The target is the bacterial transcription termination/antitermination protein NusG.

Target sequence: MELISLNGHAWYAVYTQVNFEKRVAASLQAQGFEVFLPLMKGWDRRRGVLLWKPAFPRYLFVHCRLTPAEWRAVQKTRGVVEFVGMERPCPIPDEEIRSVWLTLNGTQGEVEGHPLLKVGDRVEVVAGPLKGVVGYLLEIGKQHRLVVGVELLGRAVSATVDAKMVRPCPF

Starting minibinder sequence: QTPEEREMLRRSMQFAKGVKDYFPDISDEDLREIVDARAENLGYSPELMAVMRAQLEEFIAEQ

Predicted starting complex, target first:
């Protein structure tokens, strides 16, 4: 894979439907897009085989200018949900893409996934009894403590949730 | 509409606003195609698609 930042080109994350990462990557590549789908090694104990799986489940990266034509083409690709960003696609710094690429290449895919969460990050609870709750991290550890409030009222509550049950929600 | 469907419609309009914000001069047809494509890939029911499209037309008319 070649990581090149040219005039107006940037890396963008594309969010996909579950298990569509490889198909979306192949389709976008066939359409002529420069695509990076980070893969890591995973051992399947049931089958006794080494599998390549997305290092960032449900995400892949596309290098483009993001013109209306490019946006439409990506959005129409089966399995694509949307470009990642709050209200608009958010370009990813080239050095982050390069570092991911170098890490996977240098370890031959022998890596582990990790969330990038820090105190103050806005998160969404995606499983368990608090599924759907959006809040801010107060403490990070095996369990997270997050603050959920009504900003207009200036009031909040806090709760402890399992770290596995939250994801970043930068809105 | 269910609470889930209301949230799906809210996210569709948020998405439409994001596209328009990124490309203020985008054609209405490109905007419709982009928004429809997202909803189709997400498996919106025909009924939800119709509601979404009506809301999108209101959004477009306000631009």
């Amino acid at each position: 894979m070649e990581l090149i930042s040219l005039n107006g080109h940037a890396w963008y994350a594309v969010y996909t439907q579950v298990n569509f990462e490889k198909r979306v990557a192949a389709s976008l590549q066939a359409q002529g897009f420069e695509v990076f789908l980070p893969l890591m090694k995973g051992w399947d104990r049931r089958r006794g085989v080494l599998l390549w799986k997305p290092a960032f489940p449900r995400y892949l990266f596309v290098h483009c200018r993001l013109t209306p034509a490019e946006w439409r083409a990506v959005q129409k690709t089966r399995g694509v949900v949307e470009f990642v960003g709050m209200e608009r696609p958010c370009p990813i710094p080239d050095e982050e893409i390069r570092s991911v690429w170098l890490t996977l290449n240098g370890t031959q895919g022998e890596v582990e996934g990790h969330p990038l969460l820090k105190v103050g990050d806005r998160v969404e609870v995606v499983a368990g009894p608090l599924k759907g709750v959006v809040g801010y991290l107060l403490e990070i550890g095996k369990q997270h403590r997050l603050v959920v409030g009504v900003e207009l009222l200036g009031r909040a509550v806090s709760a402890t949730v399992d770290a596995k049950m939250v994801r970043p929600c930068p809105f | 509409q269910t609470p889930e469907e209301r949230e799906m419609l809210r996210r569709s309009m948020q998405f439409a606003k994001g596209v328009k914000d990124y490309f203020p001069d985008i054609s209405d047809e490109d905007l419709r195609e982009i928004v429809d494509a997202r909803a189709e890939n997400l498996g919106y029911s025909p009924e939800l698609m119709a509601v979404m499209r009506a809301q999108l037309e209101e959004f477009i008319a306000e631009q």

Every structure and change in binding described here is a prediction, and none has been measured.

## Mutant 1

Problem: What does V19R, in the binder's first helix, do to the starting design?

Solution: It ranks lower, so the start remains the baseline. V19 rests against target W71, whereas the mutant cannot be placed reliably. A long, charged side chain probably suits that aromatic surface less than compact valine does.

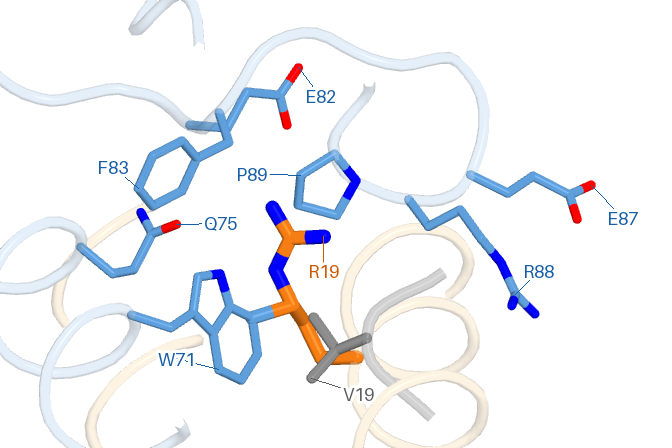
V19R near target W71, with the old side chain gray, the new one orange and target residues blue. Only one of the repeated predictions is pictured each time, with dashes for its possible hydrogen bonds; the description keeps to bonds found in a majority of the models.

## Mutant 2

Problem: How does F15N/G18Y/D30E, spanning the first two helices, fare?

Solution: By the model, it is less likely to bind. In the baseline, F15 grazes target W71, G18 grazes target E87, and D30 forms a salt bridge with target R72. The mutant's position is uncertain, and no single swap can be blamed.

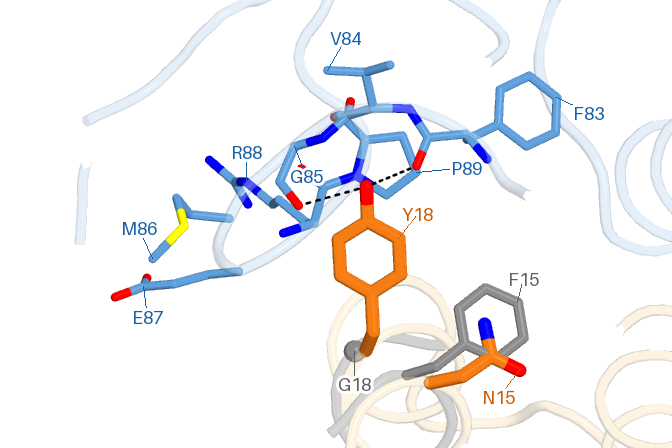
G18Y and F15N near target M86, E87 and R88.

## Mutant 3

Problem: What follows from F23L/A37W/N41L, in the binder's loop and second helix?

Solution: The design ranks lower. F23 lies against target L66, T67, P68 and W71, A37 meets target Q75 and K76, and N41 hydrogen-bonds to the target backbone. Leucine cannot make asparagine's side-chain bonds, but without a dependable structure that is only one possible cause.

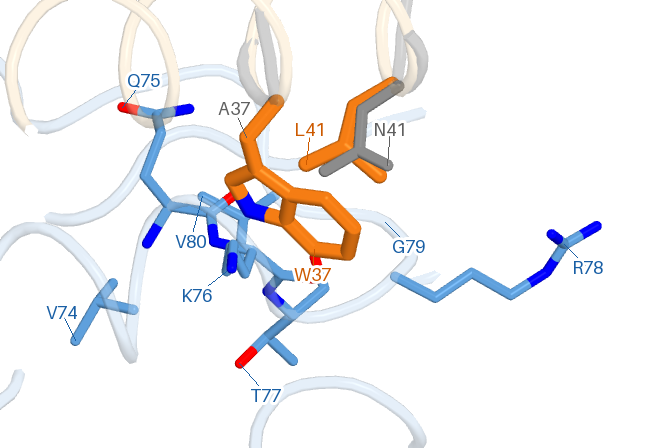
N41L and A37W, laid onto the baseline pose, near target Q75, K76 and V80.

## Mutant 4

Problem: What is the effect of R38I in the second helix?

Solution: Binding becomes far less likely, by the model. R38 leans on target Q75 and forms a salt bridge with target E82. Shorter, uncharged isoleucine cannot supply that pairing, which may be why the mutant finds no clear placement.

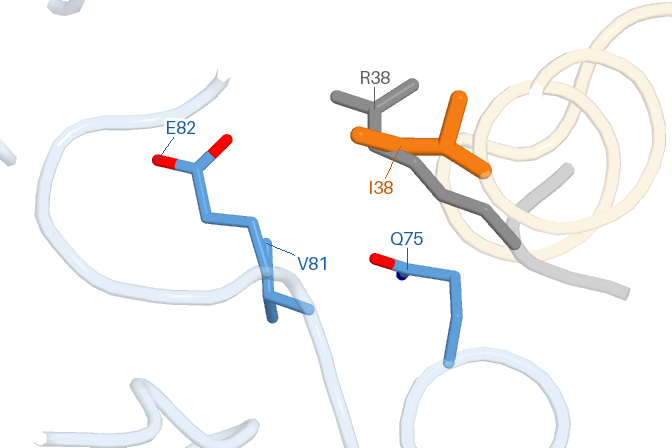
R38I beside target Q75, V81 and E82.

## Mutant 5

Problem: Where does Y22D, in the first helix, rank?

Solution: Far lower. Y22 hydrogen-bonds to target Y12 and nestles among target L66, W71, R88 and P89. The mutant's pose is unresolved, but a short, charged aspartate plausibly serves this largely nonpolar patch poorly.

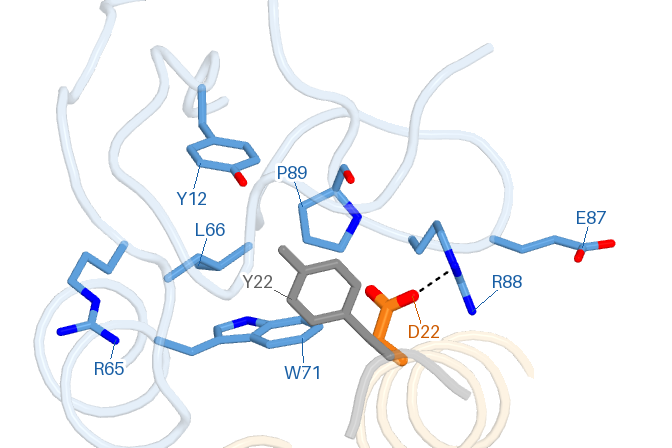
Y22D among target Y12, L66, W71 and P89.

## Mutant 6

Problem: How does the second-helix swap N41S compare with the baseline?

Solution: It ranks lower. N41 bonds through its own backbone to target Q17, and also hydrogen-bonds to the backbone of target Q75, T77 and V80. No trustworthy complex emerges with serine, which is polar but probably too short to span that network.

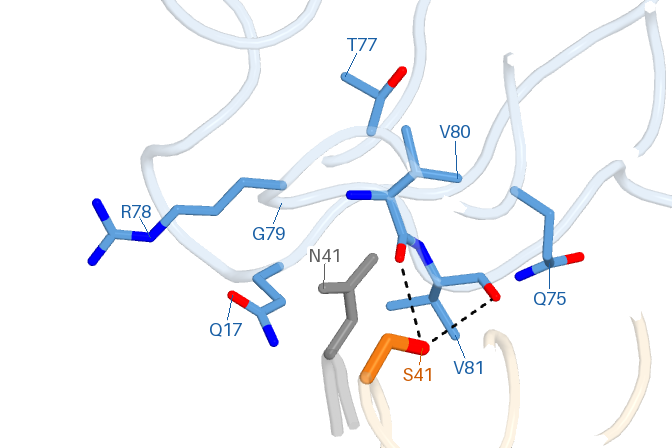
N41S near target Q17, Q75, T77 and V80.

## Mutant 7

Problem: What does D21W do in the first helix?

Solution: The model finds it less likely to bind. D21 only brushes target R88, and the mutant has no settled position, so the contacts do not explain the drop.

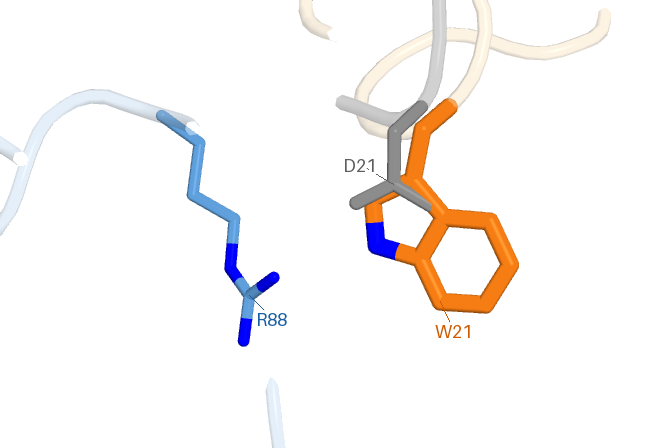
D21W beside target R88.

## Mutant 8

Problem: How does an aromatic swap, N41F, fare?

Solution: It ranks far lower. Phenylalanine lacks the amide with which N41 can engage the target backbone, and its ring may crowd the loop around target V80. Its actual contacts remain uncertain.

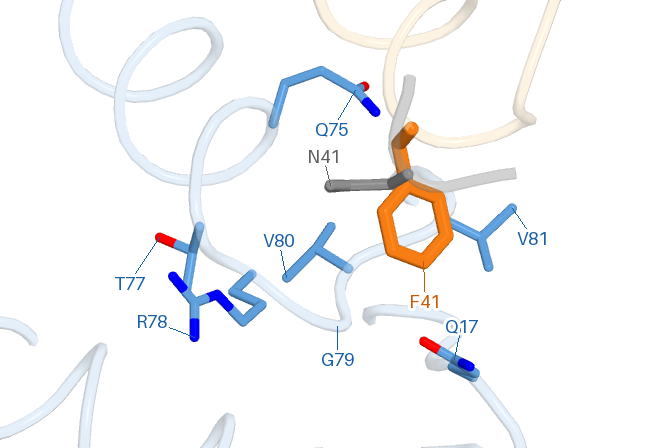
N41F near target Q75, T77 and V80.

## Mutant 9

Problem: What comes of Q14L/G18L/L42Y, which alters two helices?

Solution: The mutant is far less likely to bind, by the model. Q14 has no lasting target contact, G18 skims target E87, and L42 sits against target V81. Added bulk at binder position 18 or 42 could interfere, but no reliable pose shows whether it does.

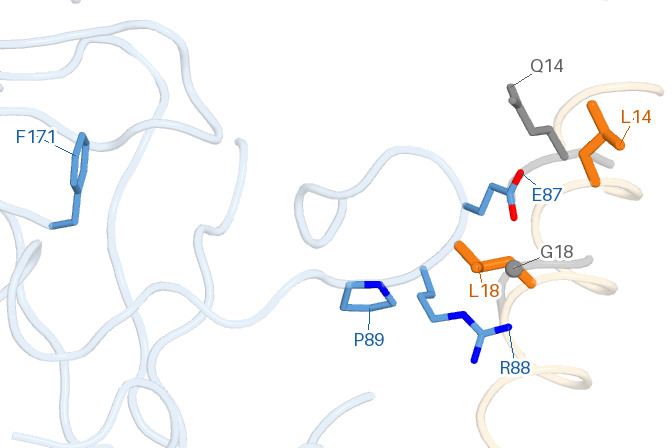
G18L and Q14L near target E87, R88 and P89.

## Mutant 10

Problem: Where does Q14N/I34L/R38N rank?

Solution: Far below the baseline. I34, in the second helix, fits against target W71, R72 and Q75, while R38 pairs with target E82. The mutant cannot be positioned with confidence. Losing arginine's charge is a plausible cause, as with R38I, though the other swaps may contribute.

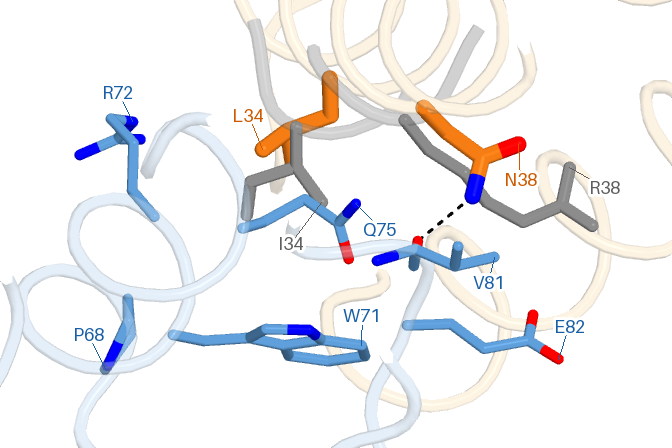
I34L and R38N near target W71, R72, Q75 and E82.

## Mutant 11

Problem: What is the effect of Y22L?

Solution: It ranks higher and becomes the baseline. Leucine gives up the hydrogen bond to target Y12 and packing with target L66, R88 and P89, settling against target I4 and W71. Binder F15 gains contact with target M86 and E87, while binder F23 loses target L66 and binder N41 loses its bond to target T77. Taken with Y22D, this suggests the position needs nonpolar packing more than a hydrogen bond.

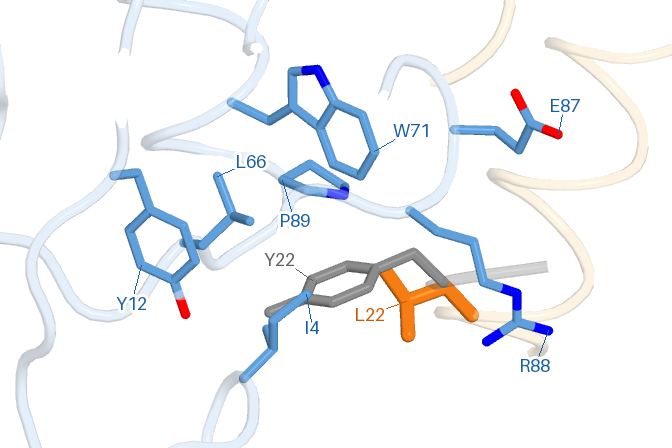
Y22L among target I4, Y12, L66 and W71.

## Mutant 12

Problem: With Y22L carried forward, how does N41M fare?

Solution: By the model, binding is far less likely. Methionine is flexible but cannot reproduce N41's bonds to the backbone of target Q75 and V80, and no convincing pose results. With serine and phenylalanine also ranking lower, the amide itself appears to matter.

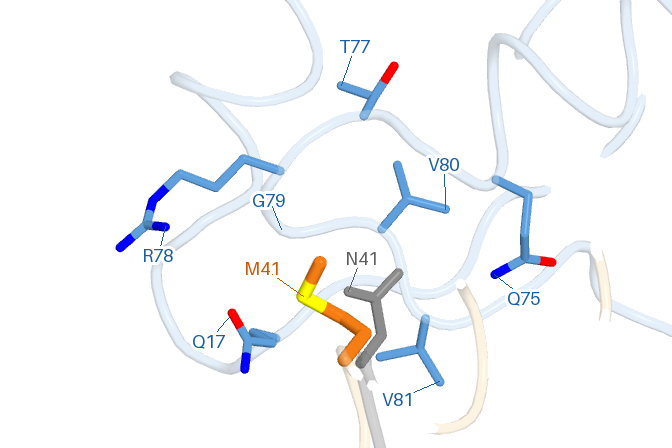
N41M near target Q17, Q75 and V80.

## Mutant 13

Problem: What does F23L/D30E/A37L do?

Solution: It ranks far higher, and all three swaps enter the baseline. The binder shifts: L23 keeps target P68 and W71 but trades target T67 for R72, and L37 touches target K76 without Q75. Where D30 paired only with target R72, E30 packs and forms salt bridges with both R72 and K76. Glutamate's longer reach plausibly suits this basic patch, although the swaps share the credit. Binder Q14 also gains contact with target M86.

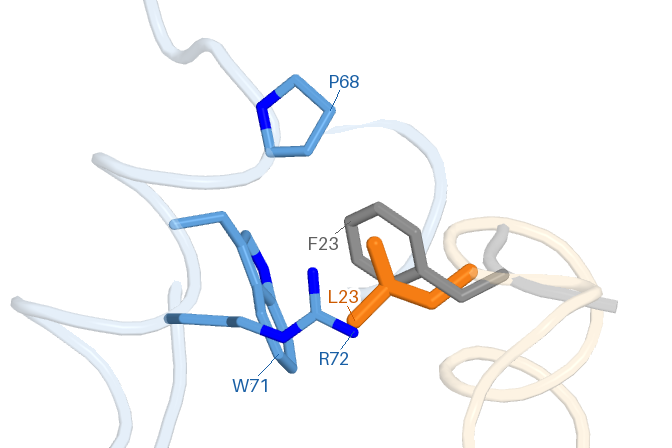
F23L near target P68, W71 and R72, with the old binder laid onto the new pose.

## Mutant 14

Problem: How does F15Y/L22V/E30R compare?

Solution: It ranks far lower. In the baseline, F15 and L22 both lie against target W71, and E30 pairs with target R72 and K76. An arginine could repel those basic residues, but the pose is uncertain and the swaps cannot be separated.

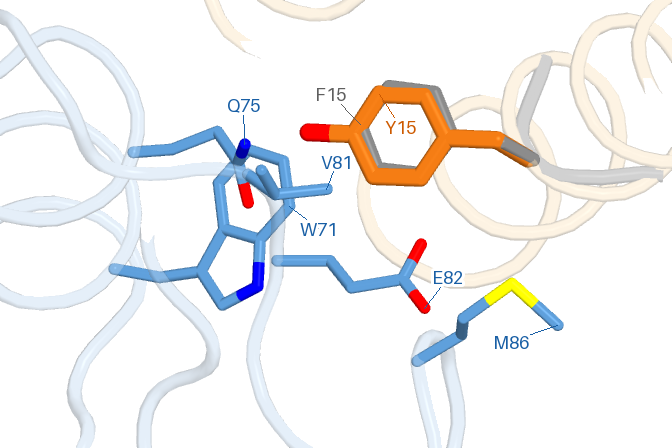
F15Y, laid onto the baseline pose, near target W71, E82 and M86.

## Mutant 15

Problem: What follows from the loop swap L23H?

Solution: The model rates it far less likely to bind. Histidine keeps target P68 and W71, exchanges target R72 for T67, and hydrogen-bonds to the backbone of target L66. As the binder shifts, its Q14, F15 and E30 lose packing with target M86, Q75 and R72, respectively. Those losses may outweigh the new bond and some added packing along the second helix.

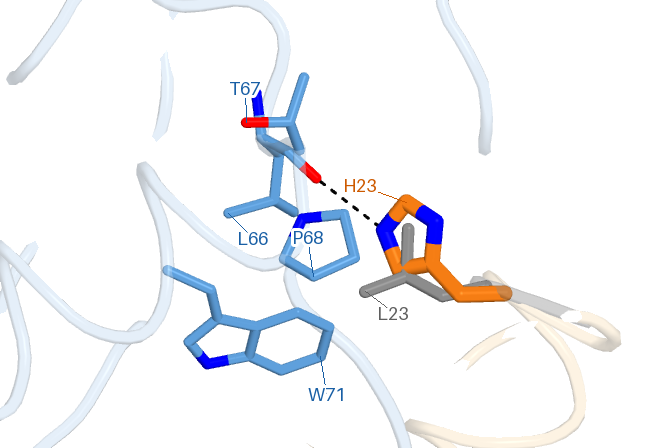
L23H near target L66, T67, P68 and W71, with the old binder laid onto the new pose.

## Mutant 16

Problem: Where does F15L, in the first helix, rank?

Solution: Far lower. The F15 ring spans target W71, Q75, E82 and M86 in this baseline. The smaller leucine may cover too little of that surface here, though the mutant yields no dependable structure to check.

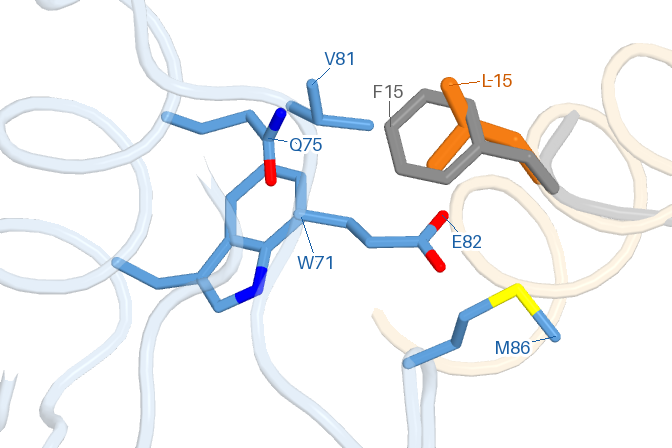
F15L, laid onto the baseline pose, near target W71, Q75, E82 and M86.

## Mutant 17

Problem: How does F15L/L23H/L37A fare?

Solution: It ranks higher and becomes the baseline, although two of its swaps rank far lower alone. In a shifted pose, L15 packs only against target W71, H23 bonds to the backbone of target L66, and the restored A37 meets target Q75 as well as K76. Binder Q14 gains a bond to the backbone of target M86, while binder E30 and E33 lose their salt bridges to target K76. The smaller side chains may let the binder settle in a way that suits histidine.

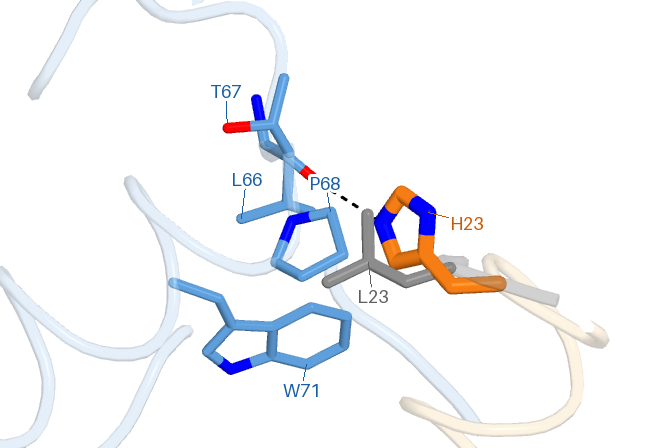
L23H beside target L66, P68 and W71, with the previous binder laid onto the new pose.

## Mutant 18

Problem: What does the reversal L15F do?

Solution: It makes binding far less likely, by the model. Either side chain contacts target W71, but with phenylalanine, binder Q14 loses its bond to the backbone of target M86. Since F15L also ranks far lower in mutant 16, the preferred size seems to depend on binder positions 23 and 37.

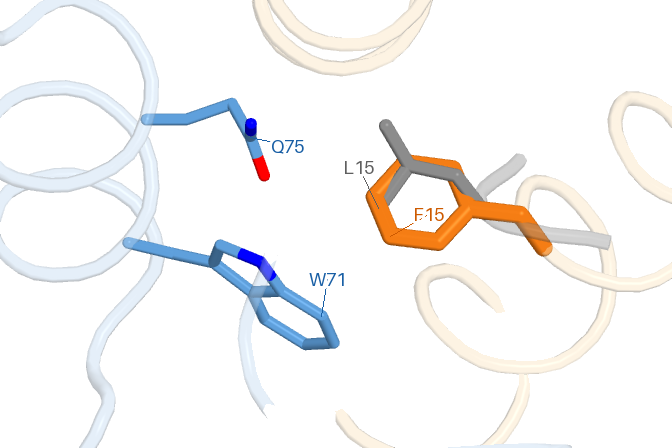
L15F beside target W71 and Q75.

## Mutant 19

Problem: What comes of H23L/I26E/E30D?

Solution: It ranks far lower, and the baseline stands. H23, I26 and E30 all touch target P68, with H23 also bonding to target L66 and E30 to target R72. Leucine cannot make histidine's bond, glutamate brings charge to a nonpolar contact, and aspartate has less reach. Any could contribute, as the mutant's placement is unclear.

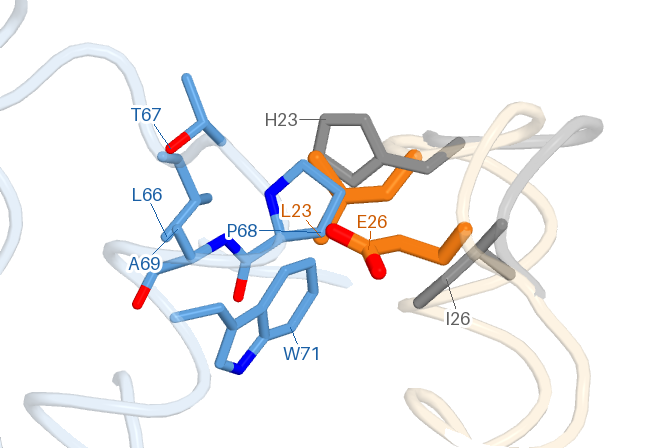
H23L and I26E, laid onto the baseline pose, near target L66, P68 and W71.

## What the target wants

The best design is mutant 17, which carries F15L/Y22L/F23H/D30E relative to the start and ranks far higher than it, with a confidently predicted interface.

Final sequence: QTPEEREMLRRSMQLAKGVKDLHPDISDEELREIVDARAENLGYSPELMAVMRAQLEEFIAEQ

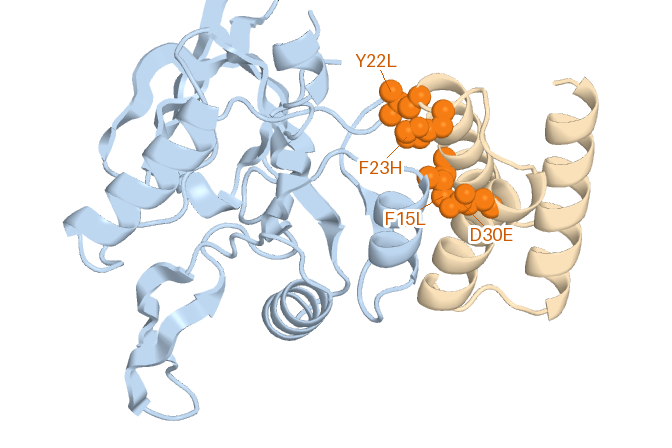
The final complex, with the target pale blue, the binder pale orange and side chains that differ from the start as orange spheres.

The predictions favor nonpolar side chains around target W71, supplied by binder L15, V19, L22 and I34, with binder I26 on target P68 and binder L42 on target V81. They also favor complementary charges: binder E30 and E33 facing target R72, and binder R11 and R38 facing target E82. Binder Q14, H23 and N41 hydrogen-bond to the target backbone, and every replacement tried for N41 ranks lower.

By the model, a binder should avoid charge at positions 19 and 22 and should not give up R38. Positions 15, 23 and 37 are best chosen together: leucine, histidine and alanine are favored as a set, even though the first two rank far lower when introduced singly.